# Designing a minibinder for a Colwellia cytochrome P460 domain protein

This site on a cytochrome P460 domain-containing protein from Colwellia poses a mixed chemical problem. Exposed backbone groups need hydrogen-bond partners, while the side chains around them range from greasy to charged. A 70-residue minibinder has to accommodate both. All structures here are computed, as is every verdict on whether binding rises, falls or holds; nothing is measured.

Target sequence: MLKFSTNTLNRLKIAVVILFLLPFHTMAETAATSSGKAVDNEYAAKVWQYMVNNKLVGDGRIRSYPFVGNRPHGSIQEVISTNAEIDGQKGKLIVKHNYGAKEELTPHKVYSDDQADNYVALTIMFQRENGYDSSNSNWFWAEYYPDGSIINYQGVDLSGRSEMCLGCHTPLGGEDREVLNGASK

Starting binder: MKIQIIVYDPKDYEEIYKLAKEKLPNAEVEVIYLENPDDEPPFEVISVSDGENNEFTSLEDVEKFIDLLA

Modelled complex:
């Protein structure tokens, strides 16, 4: 049964699927080649250290007003937007703390209770020097587990000029590539 | 540097101004009271030259953010 569906549907699905998947395969291939290199991971670690040193992550960090987020990020989010100097580069830094859980989670629970078990990821955008990625406002992207290690998604470390991040941030964020939802940014 | 801090309780006005000027003595600081019907409105810190608005749940977090700006 599957081999019949696979062979006949594969030729038909290959024709239709190739048309649908060409942009997707191109985006996935581009994301794999444009992000997650050793230099990107090294830079993401410098961003992390800056955040540790400036109370943007960890115990005693600056807590911002939580809000209902959008997929693929946490269902509840906290965001801080500021200027930073990282490795000699001055630029805008956006830090977002992402909470997601199986249970119902609300902004009130996040600011009222310890939600460490529901804290799933930290995402950042840091504006690098002119020429770094001029089409996308020179954003350096990174996603971290709560312990500061870089999230690996399907074999790709999420750091650098991430096509995966831009897949949503281009259509939703406009020229600035920013999607802050619920924050007055 | 110029920052505006929006408070929704008039009793926070003087406390936040003193806090900000202590930590940022060379900054131009303006504290603005706005009436807000919400029970738990955010504290807002606006970096005027950059157009950035950050929102916080407590004066303690505003203080930490002001330390970041220093």
């Amino acid at each position: 049964m599957l081999k019949f569906s696979t062979n006949t549907l594969n030729r038909l699905k290959i024709a239709v699927v190739i048309l649908f998947l060409l942009p997707f395969h191109t985006m996935a291939e581009t994301a794999a080649t444009s992000s997650g290199k050793a230099v990107d991971n090294e830079y993401a670690a410098k961003v992390w250290q800056y955040m540790v040193n400036n109370k943007l992550v960890g115990d005693g960090r600056i807590r911002s007003y939580p809000f209902v987020g959008n997929r693929p990020h946490g269902s509840i989010q906290e965001v801080i937007s500021t200027n930073a100097e990282i490795d000699g580069q001055k630029g805008k830094l956006i830090v977002k703390h992402n909470y997601g859980a199986k249970e119902e989670l609300t902004p009130h629970k996040v600011y009222s209770d310890d939600q460490a078990d529901n804290y799933v990821a930290l995402t950042i955008m840091f504006q690098r020097e002119n020429g770094y990625d001029s089409s996308n406002s020179n954003w350096f992207w990174a996603e971290y587990y709560p312990d500061g290690s870089i999230i690996n998604y399907q074999g790709v470390d999420l750091s650098g000029r991430s096509e995966m991040c831009l897949g949503c941030h281009t259509p939703l964020g406009g020229e600035d590539r920013e999607v802050l939802n619920g924050a007055s940014k | 540097m110029k920052i505006q801090i929006i408070v929704y309780d008039p009793k926070d006005y003087e406390e936040i101004y003193k806090l900000a000027k202590e930590k940022l003595p060379n900054a131009e600081v303006e504290v603005i009271y706005l009436e807000n019907p919400d029970d738990e409105p955010p504290f807002e810190v606006i970096s005027v030259s950059d157009g950035e608005n950050n929102e916080f749940t407590s004066l303690e977090d505003v203080e930490k953010f002001i330390d970041l700006l220093a």

The binder's fourth strand, residues 54 to 56, hydrogen-bonds to the backbone of target Ser81 and Tyr65. Its second helix covers target Ile62 and Ile80, with loops reaching out on either side. Each trial is compared with the reference, the best design so far, whose place changes hands only when a variant beats it.

## The fourth strand and its flanking loops

The D50V/N53E/F56L/K64R variant is predicted to bind less tightly than the reference. Val50 cannot make the aspartate's hydrogen bond to target Asn83, and Leu56 keeps target Ser64 but loses Ile62. Arg64 adds a bond to the backbone of target Arg61, yet brings its positive charge near target Lys55. Any of these could contribute.

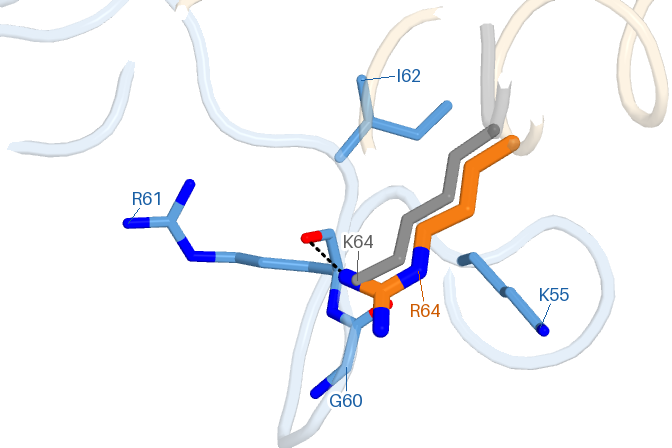
K64R beside target Lys55, Gly60, Arg61 and Ile62, with the old side chain gray, the new one orange and target residues blue. The close-ups each come from a single predicted structure, whose polar contacts are dashed; the description keeps to bonds found in a majority of the models.

With E55Y/T57G, the modelled association is far weaker. Binder residue 55 loses its backbone pairing with target Tyr65 and moves to target Ile80 and Ser81 as the pose shifts. Glycine has no side chain to replace Thr57's packing on target Tyr65 and Tyr111, which may let the strand slide.

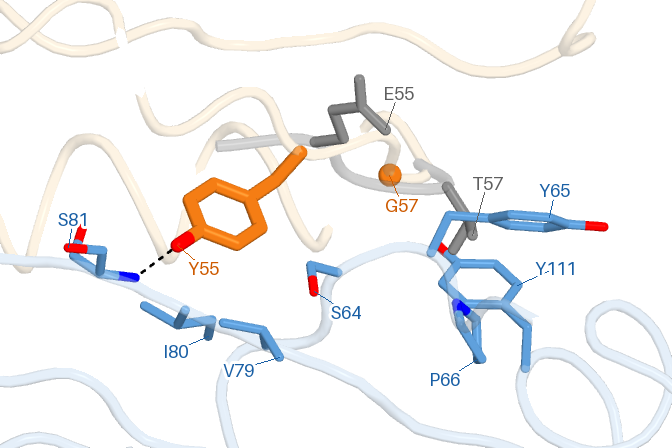
E55Y/T57G with target Tyr65, Ile80, Ser81 and Tyr111.

Following E40D/E52L/N54F/F56W, the binder is expected to bind much less tightly. No reliable pose emerges, so only the old contacts offer clues. Binder Glu40 bonded to target Tyr111, Glu52 to target Ser81 and Lys92, and Asn54 to the Ser81 backbone. Larger rings at both 54 and 56 may crowd the strand.

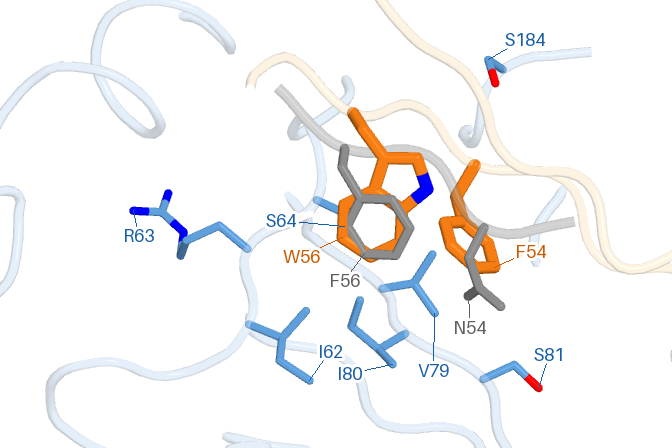
F56W and N54F near target Ile62, Ser64, Ile80 and Ser81.

## The second helix and the loop around Phe43

P41G/D61Q makes the design bind better in the prediction, and it becomes the reference. Gln61 bonds to the backbone of target Arg63 and packs on that residue, just as aspartate did. Binder Phe43 gains packing on target Tyr65, Pro66 and Pro107, while hydrogen bonds to target Tyr111 and Asn83 disappear. Glycine's flexibility may let the loop settle, though neither mutation is tested alone.

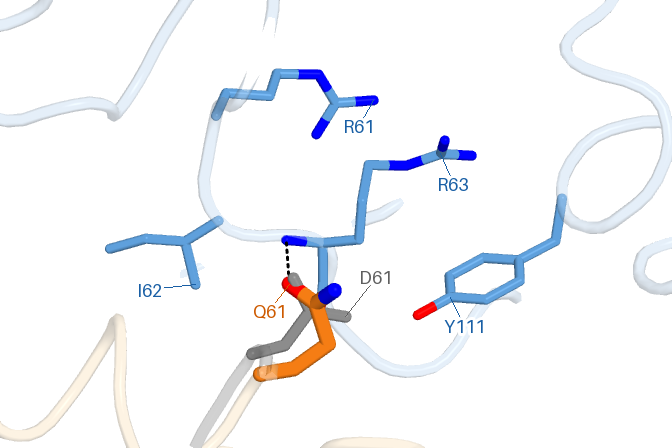
D61Q beside target Arg61, Ile62 and Arg63.

The F43P/L68N variant is computed to be a much weaker binder. The model cannot place it with confidence. Binder Phe43 lay against target Tyr65, Pro66, Pro107, His108 and Tyr111, while Leu68 covered target Asn54, Ile62 and Thr82. A rigid proline and a polar amide are probably poor substitutes for these hydrophobic contacts.

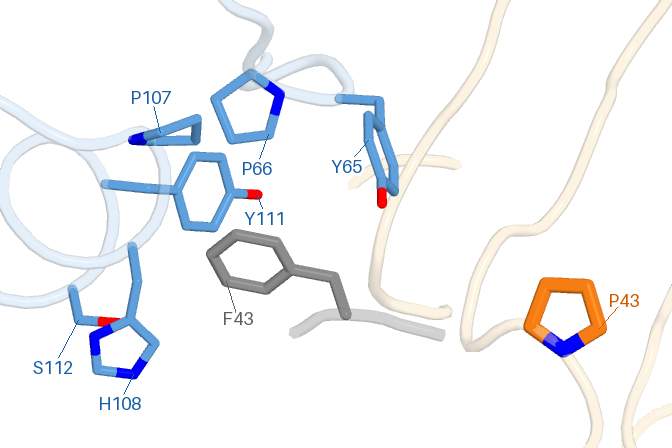
F43P laid onto the reference pose, with target Tyr65, Pro66, Pro107 and Tyr111.

E55D/Q61H/K64H/L68E sharply reduces predicted binding. Again the pose is uncertain. The mutations shorten binder residue 55 and replace three helix residues that touched target Ile62 or Arg63. Putting a carboxylate where Leu68 met Ile62 is a plausible cost, since charged groups resist giving up their water.

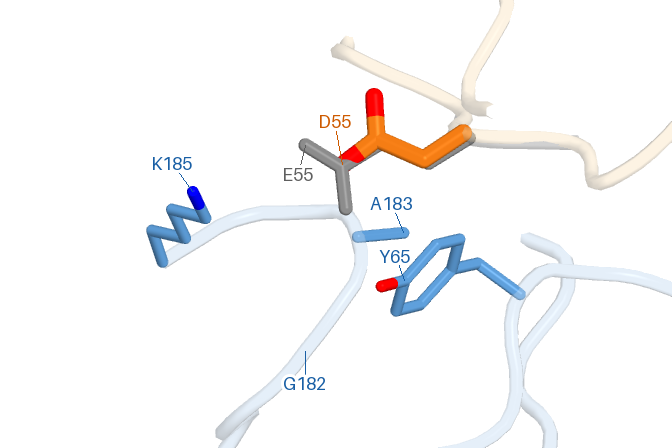
E55D superimposed on the reference pose, near target Tyr65 and Ala183.

The F43K/E52Q/E55D/Q61E variant is predicted to bind far less tightly. It docks differently: binder Lys43 and Gln52 find no steady partners, and Glu61 leaves target Arg63 for Ser81, Thr82 and Asn83. Binder Asp55 now pairs its backbone with target Ser81. The new bonds apparently cannot make up for the lost arrangement.

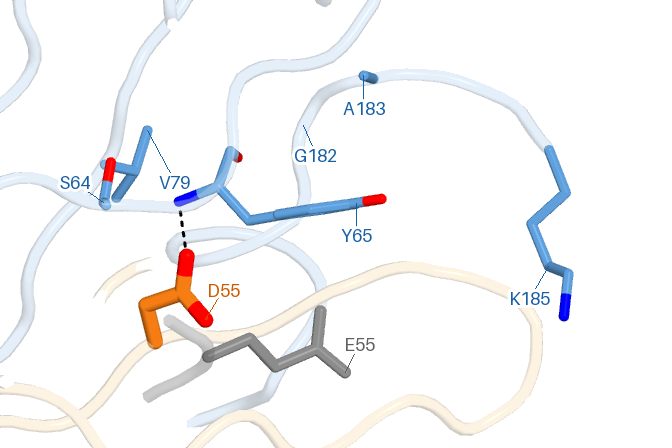
E55D with target Ser64, Tyr65, Val79 and Ala183.

## The strand face and adjoining helix

For E44K/E55F/F56L/K64M, computed association drops steeply. Binder Phe55 preserves the backbone pairing with target Tyr65, but Leu56 only grazes the patch around target Ile62 and Ser64. Met64 cannot donate lysine's bond to the target Gly60 backbone. The pose shifts and binder Phe43 loses packing, suggesting that strand pairing alone is not enough.

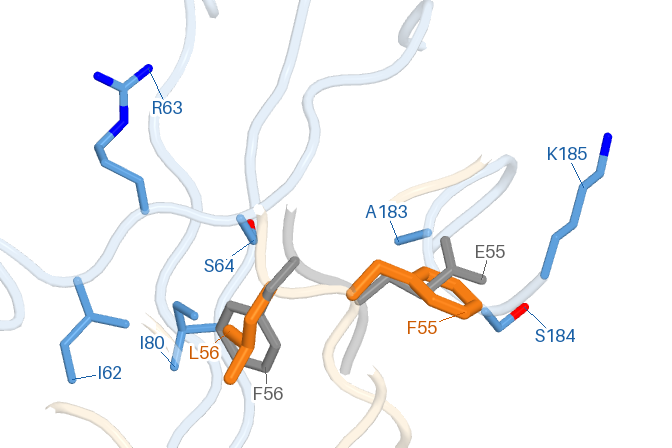
E55F/F56L with target Ile62, Ser64, Ile80 and Ala183.

After L59K/Q61D, the design is expected to bind less tightly. Binder residue 59 has no steady target contact before or after, and Asp61 meets target Arg63 just as glutamine did. The contacts do not explain this loss.

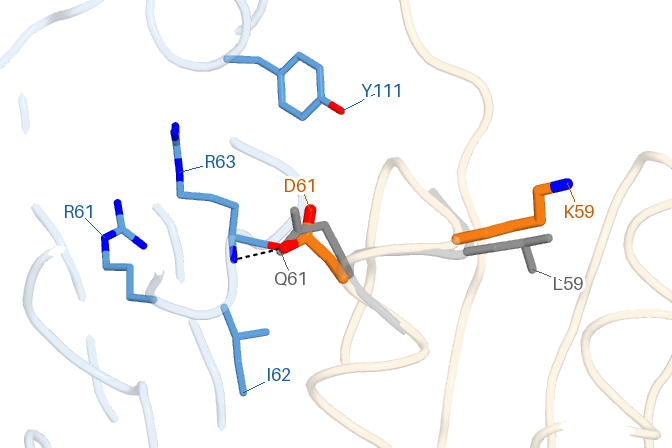
Q61D and L59K, with target Arg61, Ile62, Arg63 and Tyr111.

P42R/E52N leaves predicted binding about the same, so the reference stays. Binder Asn52 gives up the salt bridge to target Lys92 but hydrogen-bonds to target Ser81 and Asn83. Arg42 packs on target Tyr65 where proline touched His108, and binder Phe43 loses Tyr65, Pro66 and Pro107. The salt bridge thus looks replaceable, at least in this combination.

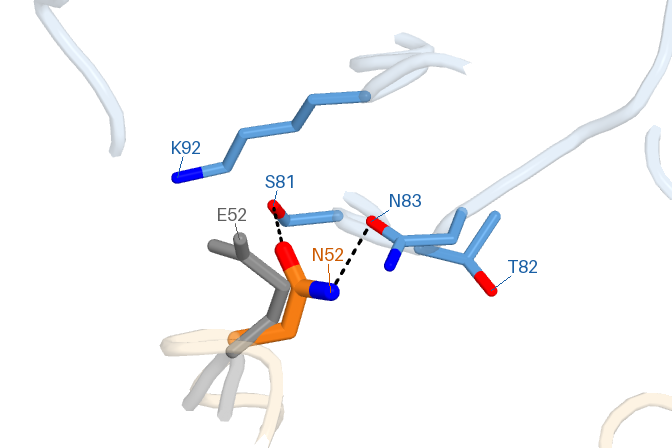
E52N beside target Ser81, Thr82, Asn83 and Lys92.

The V45W/N54W variant is a far weaker binder in the model. It has no dependable pose. Binder Val45 packed on target Tyr65, and Asn54 bonded to the target Ser81 backbone. Two bulky indoles may simply not fit where these compact side chains sat.

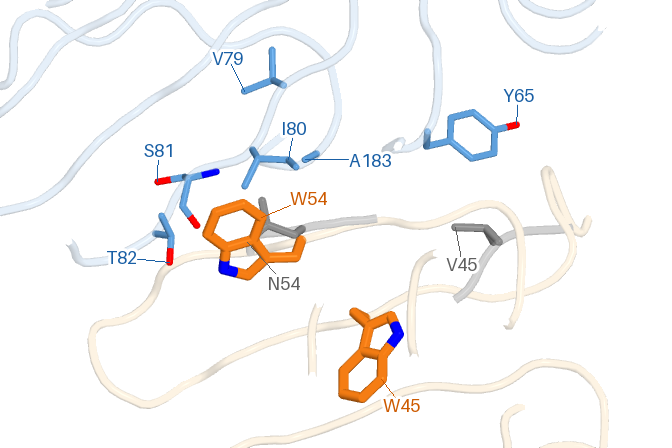
N54W and V45W overlaid on the reference pose, with target Tyr65, Ile80 and Ser81.

## Around target Tyr65

F43L/E55M lowers the computed affinity. Binder Met55 keeps both backbone pairing and packing with target Tyr65, though it loses Ala183. Leu43 merely brushes target Tyr111, where phenylalanine spanned a patch of rings. Hydrophobicity alone seems insufficient there, and a broad, flat side chain may fit better.

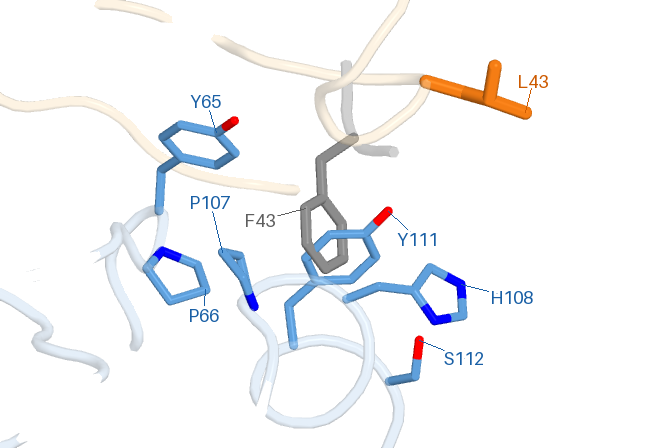
F43L with target Tyr65, Pro66, Pro107, His108 and Tyr111.

The P42D/F43D variant is predicted to bind less tightly than the reference. Binder Asp42 trades proline's packing on target His108 for a hydrogen bond to Tyr65, but Asp43 makes no lasting contact. Binder Thr57 also loses its bond to target Tyr111. The polar gain probably cannot repay the lost aromatic packing.

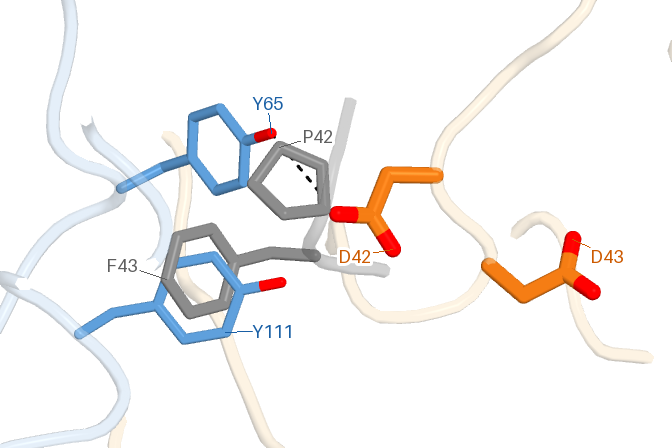
F43D/P42D near target Tyr65 and Tyr111, with the old binder laid onto the new pose.

With F43H/E55Y, the target is expected to associate much less readily. Binder His43, though aromatic, holds none of phenylalanine's contacts. As the pose shifts, Tyr55 loses the pairing with target Tyr65 and packs on target Ser64 and Ile80. This echoes E55Y/T57G, and in both cases another contact to Tyr65 was altered alongside.

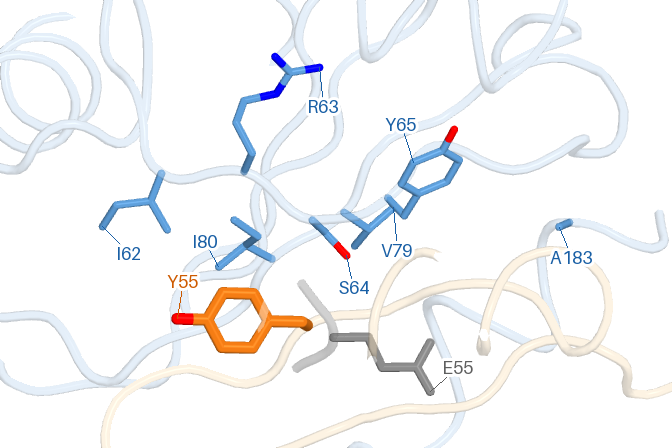
E55Y with target Ser64, Tyr65, Val79 and Ile80.

## The binder segment facing target Ser81

Following E52M/N53D/E55S/F56Y, modelled binding is far weaker. No trustworthy pose is found. Methionine removes binder Glu52's polar links to target Ser81 and Lys92, serine shortens residue 55, and Tyr56 adds a hydroxyl where phenylalanine packed on target Ile62. Their effects cannot be separated.

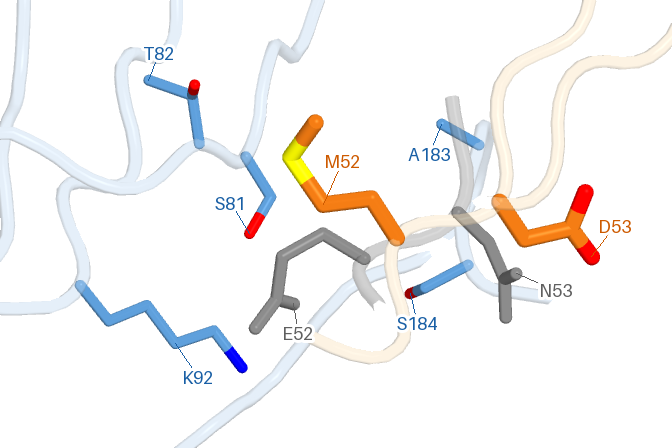
E52M/N53D placed on the reference pose, near target Ser81, Thr82 and Lys92.

N53H/N54D/F56Y/L69M makes the design bind much worse by prediction. Its placement is also unresolved. Binder residues 53 and 69 had little or no target contact, which points toward the strand. Unlike asparagine, Asp54 has no side-chain donor for the target Ser81 backbone, and Tyr56's hydroxyl may lack a partner.

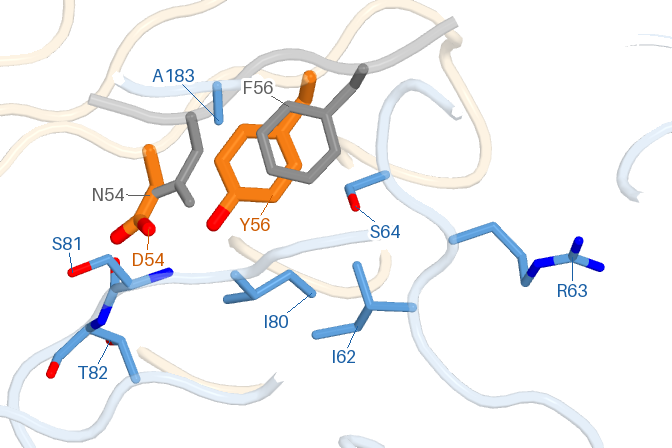
F56Y and N54D mapped onto the reference pose, with target Ile62, Ser64, Ile80 and Ser81.

The F43R/V45S/N54R/F56W variant is computed to be a much weaker binder. It too lacks a credible pose. Binder Phe43 and Val45 both packed on target Tyr65 and become polar, while residues 54 and 56 grow larger. Lost packing and crowding are both plausible causes.

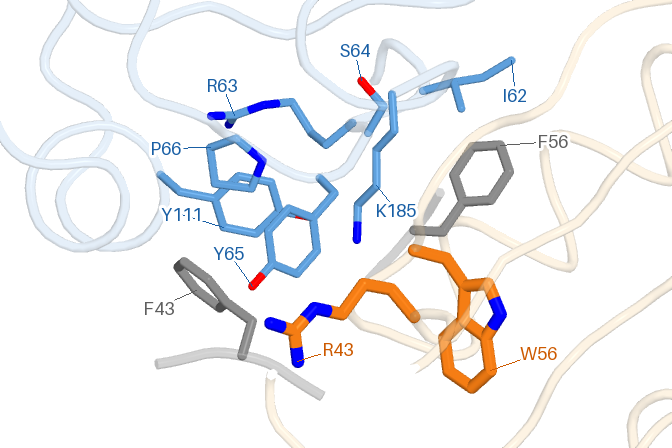
F43R and F56W set onto the reference pose, with target Ile62, Ser64, Tyr65 and Tyr111.

E44I/E52L/E55Y/D67S boosts predicted binding and becomes the reference. Binder Leu52 exchanges the salt bridge to target Lys92 for packing on target Ser81, Ile94 and Leu180. Tyr55 keeps the backbone pairing with target Tyr65 and packs on target Arg177, while binder Ile44 and Ser67 make no steady target contact.

The pose shifts, taking binder Phe43 off target Pro66, Pro107 and His108, while binder Ser49, Asn54 and Phe56 gain contacts with target Asn83, Ser81 and Arg63, respectively. E52L and E55Y both appeared in losing variants, but here the binder's Phe43, Asn54, Phe56 and Thr57 all remain, which may let the new side chains find useful partners.

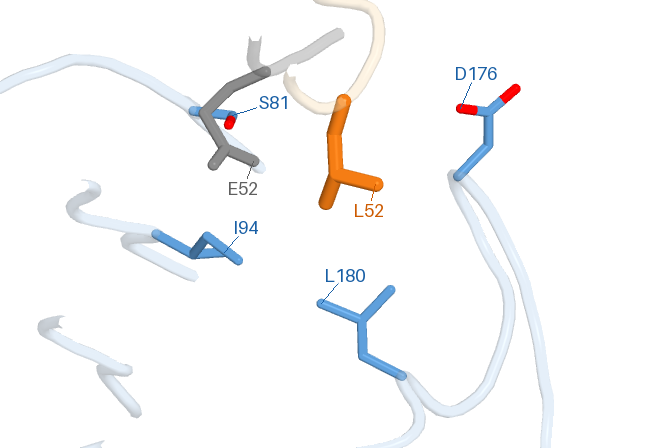
E52L with target Ser81, Ile94, Asp176 and Leu180, the old binder laid onto the new pose.

## The whole interface

The best design carries P41G/E44I/E52L/E55Y/D61Q/D67S. It is predicted to bind better than the start, with a confidently modelled interface.

Final binder: MKIQIIVYDPKDYEEIYKLAKEKLPNAEVEVIYLENPDDEGPFIVISVSDGLNNYFTSLEQVEKFISLLA

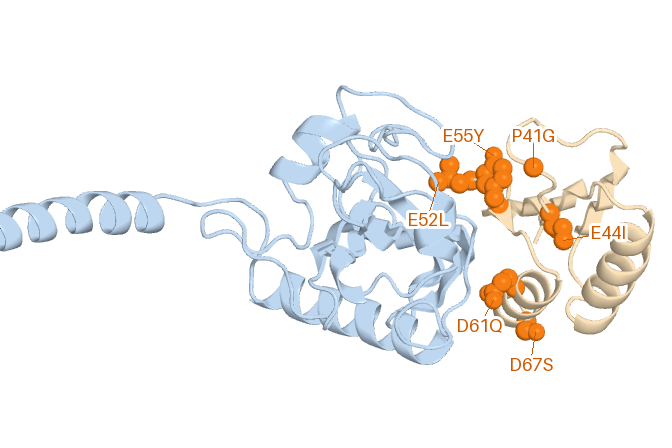
The final complex, with the target pale blue, the binder pale orange and side chains that differ from the start as orange spheres.

Because mutations always came in groups, individual preferences are inferences. The predictions favor a binder strand that pairs with the target Tyr65 backbone at position 55, flanked by a compact hydrogen-bond donor, Asn54, for target Ser81 and a plain aromatic ring, Phe56, for target Arg63, Ser64 and Ile80. Binder Phe43 and Thr57 pack on target Tyr65, with the threonine also bonding to target Tyr111.

On the binder's helix, the models favor hydrophobic Phe65 and Leu68 over target Ile80 and Ile62, Lys64 alongside Ile62, and Gln61 bonding to the target Arg63 backbone. Binder position 52 can be polar, but the best design uses leucine to reach target Ile94 and Leu180. Its Tyr55 and Glu40 meet target Arg177 through packing and a salt bridge, while its Ser49 and Asn53 bond to target Asn83 and Asp176.

The predictions argue against bulk or charge at binder position 54, polar residues at 68, glycine at 57 and replacing the phenylalanines at 43 or 56. Tyrosine at 55 is favored only in the variant that keeps its backbone paired with target Tyr65.